A nanobody against Anoxybacillus CobU

The starting design is a 114-residue nanobody that sits across a largely helical face of the cobalamin biosynthesis protein CobU from Anoxybacillus. Computation, not measurement, supplies every structure and every judgement of whether binding rises, falls or holds.

Target sequence: MHFVSGGAFQGKRKWVNAHYSFTHTPYSWYCAYENMFPLPHDETASVVVLEGIEHWIREYFFPYTDDEKEAIMSYIYAWERWEKEKKRTVIWIGCDISQGIVPIDSHERAWRDAVGWTYQQLARICSRVDYIWCGMNEQIK

Starting nanobody: QVQLVETGGGLVQPGGSLRLSCTASGFTFTNSILTWYRQAPGKQRELVAVIVSSKNYTNYTDSVRGRFTISRDNTKNMVYLQMNSLKPEDTAVYYCNVLDDDSWGQGTQVTVSS

Computed backbone of the complex, before any changes:
């Protein structure tokens, strides 16, 4: 899998579109503003973009207990298995929300911690990791 | 080995109710994402409902929202689908599943006819 991170408005979506050139490949693009997190069993495309995992964590995987962390891991591994079964590609896009002042609200702090933990797992599991800054990539892995 | 056994299907009139049950084994139930799917004759299997972990966060396909309720009992390793206000369009074989497994049970037939 490929994990693409970076701050808000850094051009992550545009970079992924340019890097993969989807014009000749069946693909599905799931944005957390528009969609619930998709399930691998339902997917018929060969390329899947999962954009906004930090938002899905906030909406569907709280409170951030050990059970919810294991559910997030199960979800990531289900997409890894889907990718490995055939010639398929899974691309994760996650906003780096760790920048700036620590929130006063305990729920917002717990969310930032859960996202940070999840991104560490994605970076470990994914075969490629890129960080996007000002429309440019740095391949970290 | 993951094993899933669906029960509680049957014949019911439009507007009726059924409660489907699923017994699950071979995985850690309490931290699983659990689903109900259905397959009508000549159609692809479709997602009906999902329940996330022990906190009972749920979602539904639009056609069943407000009529169907997914739930779980972690002490019995069971997942349920309460189906109310049944319509002929709900006629299908219903399957439960766990997110990270490709194994499917035999399913349970639900038939809604006047």
């Amino acid at each position: 899998m490929h994990f693409v991170s970076g701050g808000a408005f850094q051009g992550k979506r545009k970079w992924v579109n340019a890097h993969y050139s989807f014009t000749h490949t069946p693909y599905s693009w799931y944005c957390a503003y528009e969609n619930m997190f998709p399930l691998p069993h339902d997917e018929t495309a060969s390329v899947v973009v999962l954009e906004g995992i930090e938002h899905w964590i906030r909406e569907y995987f709280f409170p951030y207990t050990d059970d919810e962390k294991e559910a997030i891991m199960s979800y990531i591994y289900a997409w890894e298995r889907w990718e490995k079964e055939k010639k398929r590609t899974v691309i994760w896009i996650g906003c780096d929300i760790s920048q700036g002042i620590v929130p006063i609200d305990s729920h917002e702090r717990a969310w930032r911690d859960a996202v940070g933990w999840t991104y560490q797992q994605l970076a470990r599991i994914c075969s490629r990791v890129d960080y996007i800054w000002c429309g440019m990539n740095e391949q970290i892995k | 080995q993951v094993q899933l056994v669906e029960t509680g299907g049957g014949l019911v009139q439009p507007g009726g109710s059924l409660r489907l049950s699923c017994t699950a084994s071979g995985f850690t139930f309490t931290n699983s994402i659990l689903t109900w799917y259905r397959q009508a004759p000549g159609k692809q299997r479709e997602l009906v409902a999902v329940i996330v972990s022990s906190k009972n966060y749920t979602n539904y396909t639009d056609s069943v929202r407000g009529r169907f309720t997914i739930s779980r009992d972690n002490t019995k390793n069971m997942v349920y689908l309460q189906m109310n206000s049944l319509k002929p369009e709900d006629t299908a074989v219903y399957y439960c599943n766990v997110l990270d497994d490709d194994s499917w049970g035999q399913g349970t037939q639900v038939t809604v006819s006047s």

Numbering is sequential along each chain, with no antibody scheme applied. The binder's CDR1 touches target Phe61 and Glu70. CDR2 covers the loop residues Met36, Phe37 and Phe61 to Pro63, and hydrogen-bonds to Asp67 and Glu68. CDR3 lies along the helix bearing Ser74, Tyr75, Ala78 and Arg81, while the framework meets Leu39, His41 and Asp42. All mutations are in the binder, and each trial builds on the current lead, initially this design.

The first trial is Lys55Asn, at a CDR2 lysine resting against target Pro63. If it is introduced, binding is predicted to improve. Asn55 hydrogen-bonds to the target backbone at Tyr60 and Phe62 and contacts Phe62 and Glu68. A short amide seems well suited to this loop's exposed backbone. The mutant becomes the current lead.

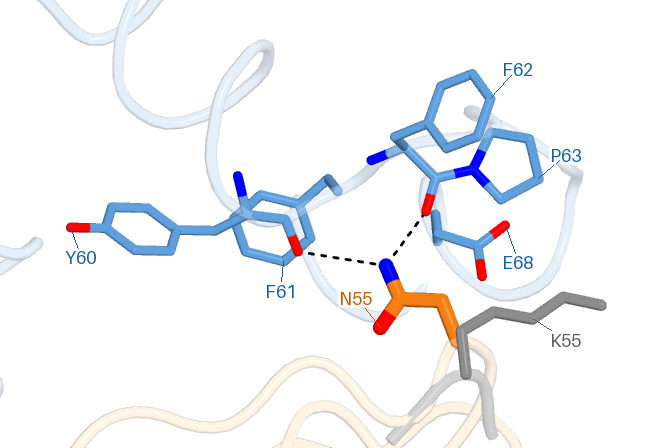
Lys55Asn near target Tyr60 to Pro63 and Glu68, with the old side chain gray, the new one orange and target residues blue. Throughout, dashed lines are the polar contacts of just the one model drawn; the text goes by what most predictions agree on, which may be fewer bonds.

Here Thr30Ser/Asn31Lys is examined in CDR1, where Thr30 grazes target Asp67 and Asn31 lies against Asp67 and Glu70. Predicted binding is diminished, and the pair is dropped. Ser30 still grazes Asp67, but Lys31 touches only Glu70 and forms no salt bridge. The lysine may be too long for this spot, though its effect is not isolated.

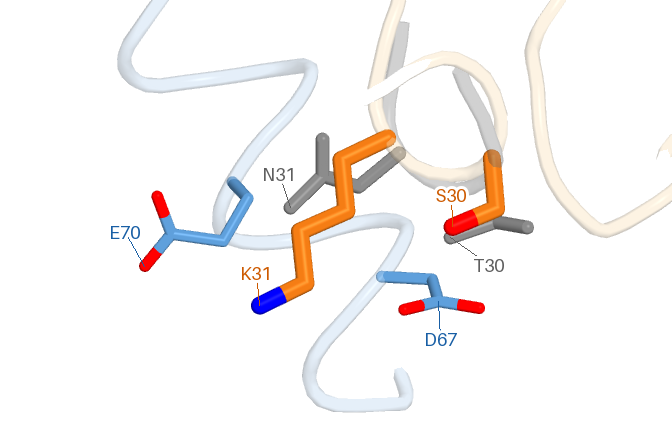
Asn31Lys and Thr30Ser with target Asp67 and Glu70.

Thr30Ser/Asp102Thr changes the same threonine and a CDR3 aspartate close to the like charge of target Glu85. Following these mutations, the binder is expected to hold about as tightly as the current lead, which stays. Thr102 brushes His41, and binder Asp100 loses its backbone hydrogen bond to Arg81, perhaps offsetting any relief from repulsion.

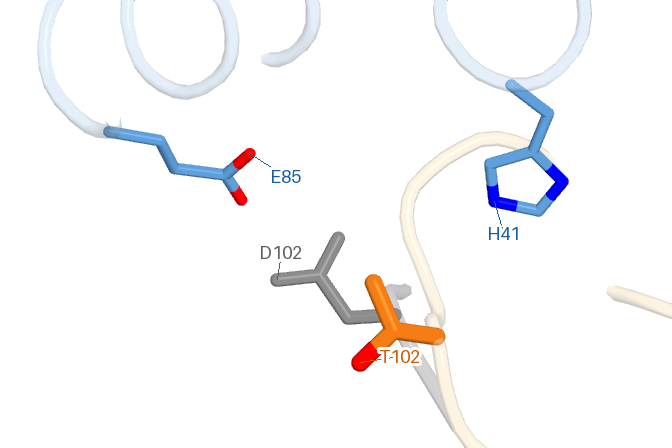
Asp102Thr with target His41 and Glu85.

Asn31Ala/Asp100Thr replaces the asparagine against target Asp67 and Glu70, and a CDR3 aspartate holding Arg81 by a salt bridge and a backbone hydrogen bond. In terms of predicted binding, this is an improvement, and both are kept. Ala31 retains its neighbours. Thr100 keeps the backbone bond and contacts Ser74, while binder Leu99 gains a backbone bond to Arg81. A snugger CDR3 may outweigh the lost salt bridge, but the credit cannot be divided here.

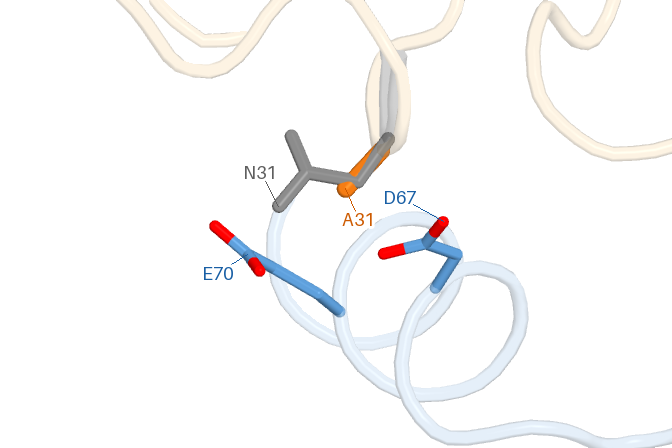
Asn31Ala with target Asp67 and Glu70.

Tyr57Arg/Asp102Thr alters a CDR2 tyrosine lying on target Tyr60 and the aspartate near Glu85. If the pair is introduced, modelled binding improves, giving a new lead. Arg57 still lies on Tyr60, and Thr102 now meets Arg81. Arginine may suit the acidic surroundings while Thr102 removes a repulsion. Since Asp102Thr brought no gain alongside Thr30Ser, the arginine or the combination probably matters.

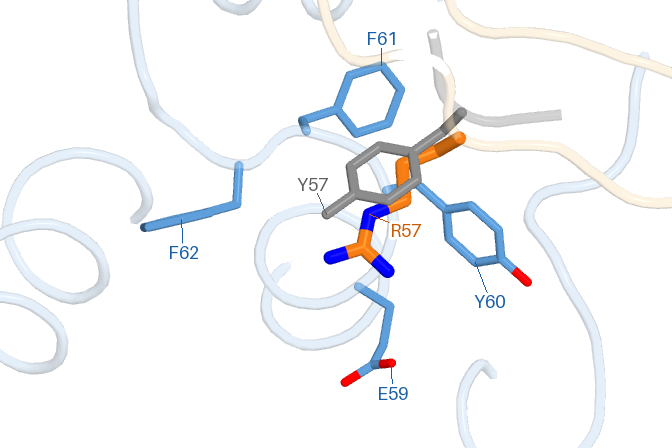
Tyr57Arg with target Glu59, Tyr60, Phe61 and Phe62.

Here Ala31Lys/Ser54Tyr/Thr100Leu is examined. Ala31 touches target Asp67 and Glu70, Ser54 hydrogen-bonds to Glu68, and the Thr100 backbone bonds to Arg81. Predicted binding is greatly diminished, and the set is discarded. The model cannot place this binder reliably, so no new contacts can be read. Enlarging three small interface residues at once may prevent it from seating.

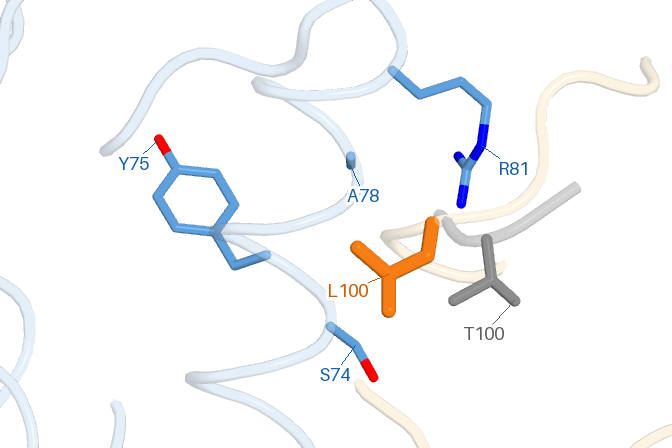
Thr100Leu with target Ser74, Tyr75, Ala78 and Arg81.

Thr100Asp restores the original residue where the binder's backbone bonds to target Arg81. Following this reversal, the binder is expected to bind less tightly, so threonine stays. The backbone bond survives, but the earlier salt bridge does not return. An unpaired carboxylate may be costly to bury here, and the result suggests that threonine contributed to the earlier gain.

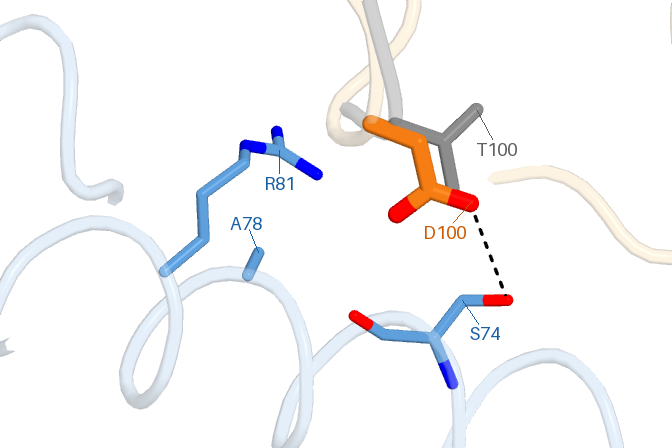
Thr100Asp with target Ser74, Ala78 and Arg81.

Ser54Arg/Thr100Leu changes the serine bonded to target Glu68 and the threonine at Arg81. In terms of predicted binding, it is a large step backward and is not kept. Arg54 forms a salt bridge with Glu68 and reaches Pro63, and Leu100 touches Ser74, but binder Asn55 loses its bond to the Tyr60 backbone. Extra bulk at either site could be responsible.

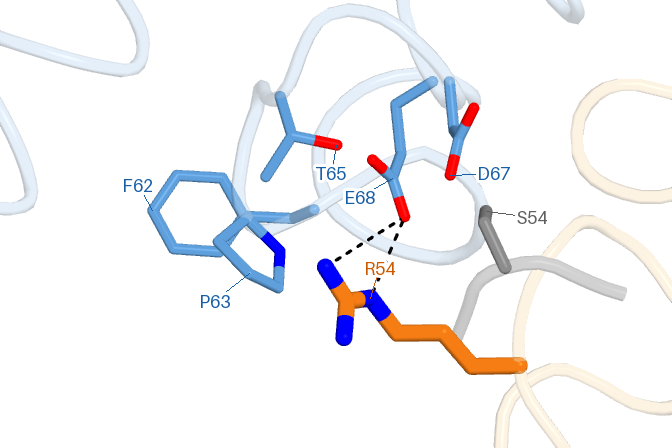
Ser54Arg with target Phe62, Pro63, Thr65, Asp67 and Glu68.

Ala31Gly/Asp101Asn involves the alanine against target Asp67 and Glu70 and a CDR3 aspartate whose backbone bonds to His41. If both are introduced, computed binding stays about the same, and the lead stands. Gly31 makes a backbone-to-backbone hydrogen bond with Ala71, possibly compensating for the missing methyl, and Asn101 keeps the His41 bond.

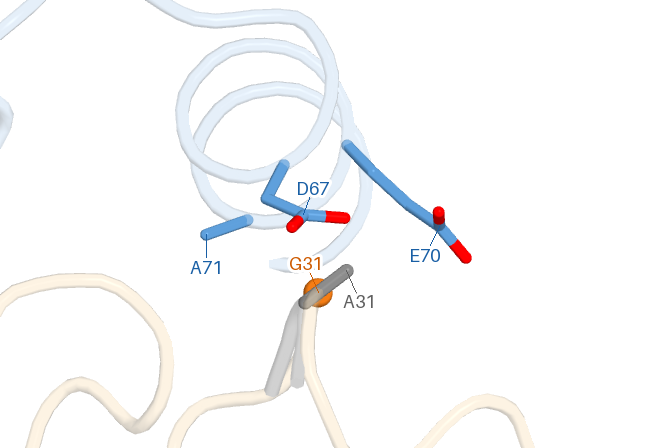
Ala31Gly with target Asp67, Glu70 and Ala71.

Here Thr102Asn is examined, at the threonine resting on target Arg81. Predicted binding is essentially unaffected, so threonine remains. Asn102 hydrogen-bonds to Glu85 instead, apparently an even trade between two neutral polar residues.

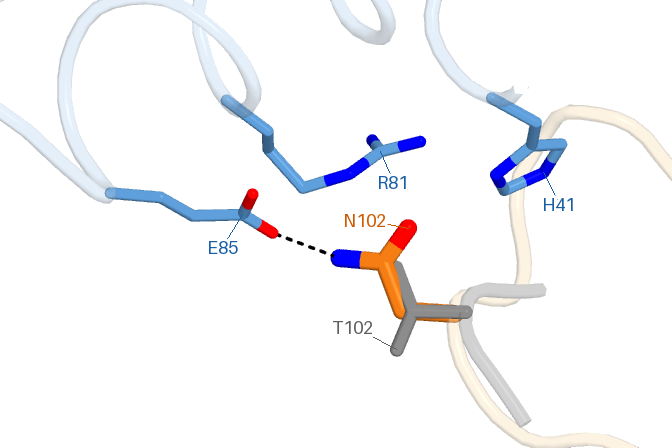
Thr102Asn with target His41, Arg81 and Glu85.

Val52Ala trims a CDR2 valine set against target Phe61. Following it, the binder is predicted to bind far less tightly, and the mutation is rejected. Ala52 touches Tyr60 but no longer Phe61, and framework Tyr37 loses contact with target His41. A lone methyl probably leaves this aromatic patch underfilled.

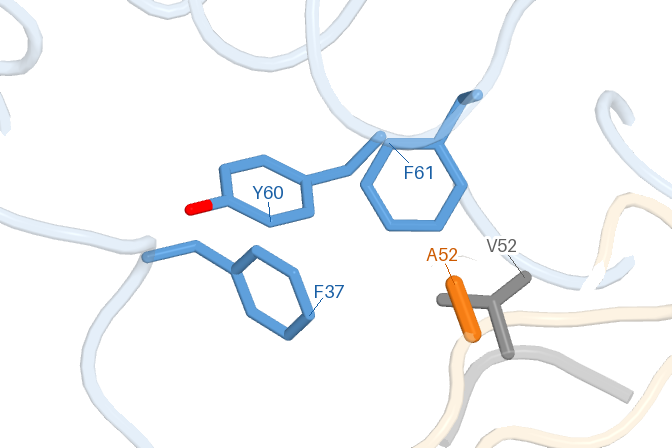
Val52Ala with target Phe37, Tyr60 and Phe61.

In Ser54Ala/Arg57Ser/Val98Ile, the old residues respectively bond to target Glu68, lie on Tyr60 and graze His41. In terms of modelled binding, the set is a step backward and is dropped. Ala54 contacts Asp67 and Glu68 without a hydrogen bond, Ser57 touches Tyr60 and bonds to its backbone, and Ile98 remains marginal. Losing the arginine's reach and charge may be the cost, though three changes leave this uncertain.

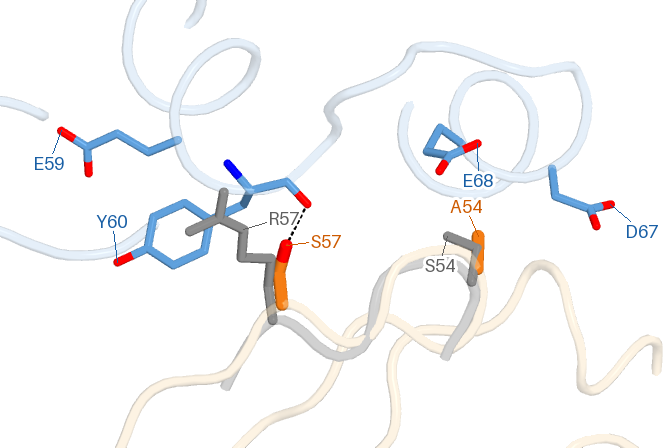
Arg57Ser and Ser54Ala with target Glu59, Tyr60, Asp67 and Glu68.

Ser54Ala/Asp101Tyr again changes the serine bonded to target Glu68, along with the aspartate whose backbone holds His41. If these are introduced, binding is expected to stay about the same, leaving the lead unchanged. Ala54 sits against Asp67 and Glu68, and Tyr101 preserves the backbone bond. The serine hydroxyl thus seems dispensable, and position 101 appears to work through its main chain.

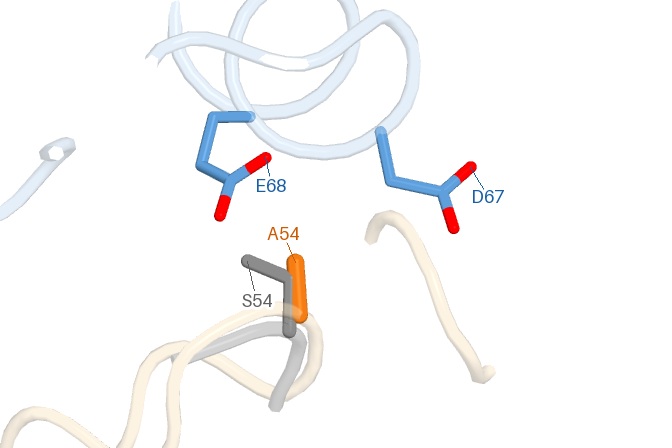
Ser54Ala with target Asp67 and Glu68.

Here Val52Ile/Leu99Val/Asp101Asn is examined. Val52 touches target Phe61, Leu99 meets Leu39, Tyr75 and Ala78, and Asp101 bonds to His41 through its backbone. Predicted binding is enhanced, and all three enter the lead. Ile52 spans Phe37, Tyr60 and Phe61, Val99 exchanges Ala78 for Ser74, and Asn101 keeps its bond. Binder Ile33 also gains Ala71 and Tyr75. Better hydrophobic fit is a plausible cause, although no single mutation can claim it.

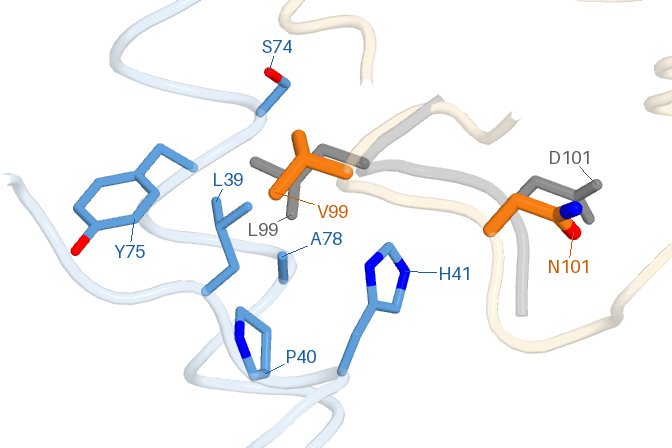
Leu99Val and Asp101Asn with target Leu39, Pro40, His41, Ser74, Tyr75 and Ala78.

Asn55Tyr/Asn59Ile replaces two CDR2 asparagines, the first bonded to the target backbone at Tyr60 and Phe62, the second bonded to Tyr60 and touching Met36. Following these mutations, the binder is expected to bind less tightly, and neither is kept. Tyr55 only skims Glu68, while Ile59 contacts Met36, Phe37 and Tyr60. The added nonpolar contact apparently cannot repay the lost hydrogen bonds.

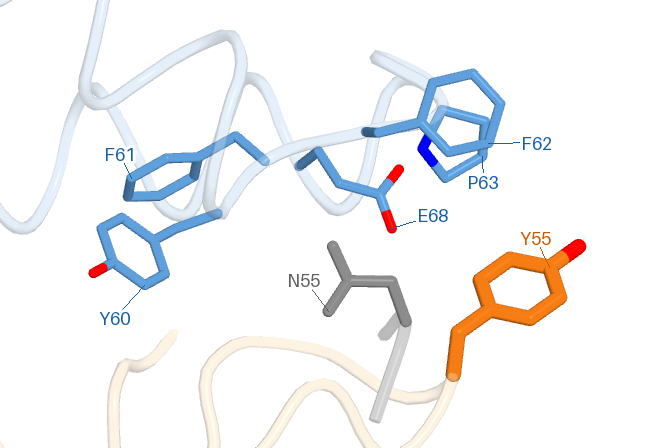
Asn55Tyr with target Tyr60 to Pro63 and Glu68.

Ile52Arg/Ser54Ala changes the isoleucine among target Phe37, Tyr60 and Phe61, and the serine that touches Asp67 and bonds to Glu68. In terms of predicted binding, this is a major step backward, and the lead stays. Arg52 forms a salt bridge with Glu68 but loses Phe37, and Ala54 touches only Glu68. Because Ser54Ala was tolerated with Asp101Tyr, a charge in the aromatic patch is the likelier cause.

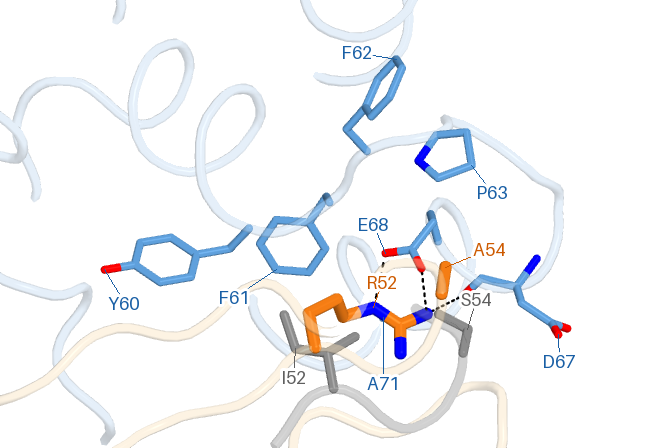
Ile52Arg and Ser54Ala with target Tyr60 to Pro63, Asp67, Glu68 and Ala71.

The best design overall carries Asn31Ala/Val52Ile/Lys55Asn/Tyr57Arg/Leu99Val/Asp100Thr/Asp101Asn/Asp102Thr. It is predicted to bind far better than the start, with a confidently modelled interface.

Final nanobody: QVQLVETGGGLVQPGGSLRLSCTASGFTFTASILTWYRQAPGKQRELVAVIISSNNRTNYTDSVRGRFTISRDNTKNMVYLQMNSLKPEDTAVYYCNVVTNTSWGQGTQVTVSS

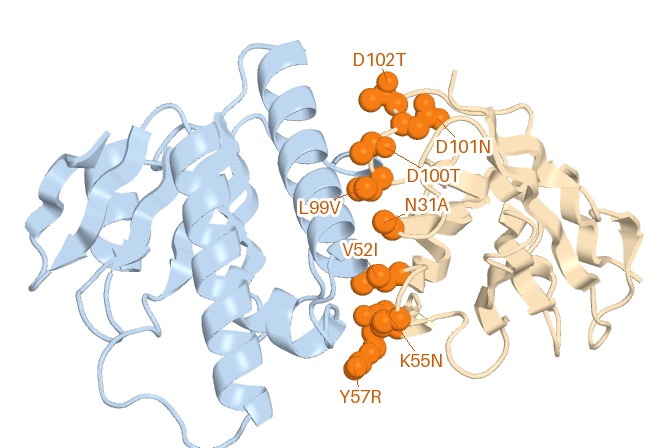
The final complex, with the target pale blue, the binder pale orange and side chains that differ from the start as orange spheres.

The predictions favor branched hydrophobic residues at the centre of the interface: binder Ile33 and Ile52 against target Phe37 and Phe61, and Val99 against Leu39 and Tyr75. Around the target's Tyr60 loop they favor hydrogen bonders, chiefly Asn55, supported by Asn59 and Arg57. Small residues suit binder positions 31 and 54, facing target Asp67, Glu68 and Glu70. Near target Arg81, threonine is preferred at binder position 100 and a neutral polar residue serves at 102, while 101 tolerates varied side chains as its backbone holds His41. Designs fare worse with alanine or arginine at 52, aspartate at 100, or combinations that add bulk at 31, 54, 55 or 100, even when a new salt bridge forms.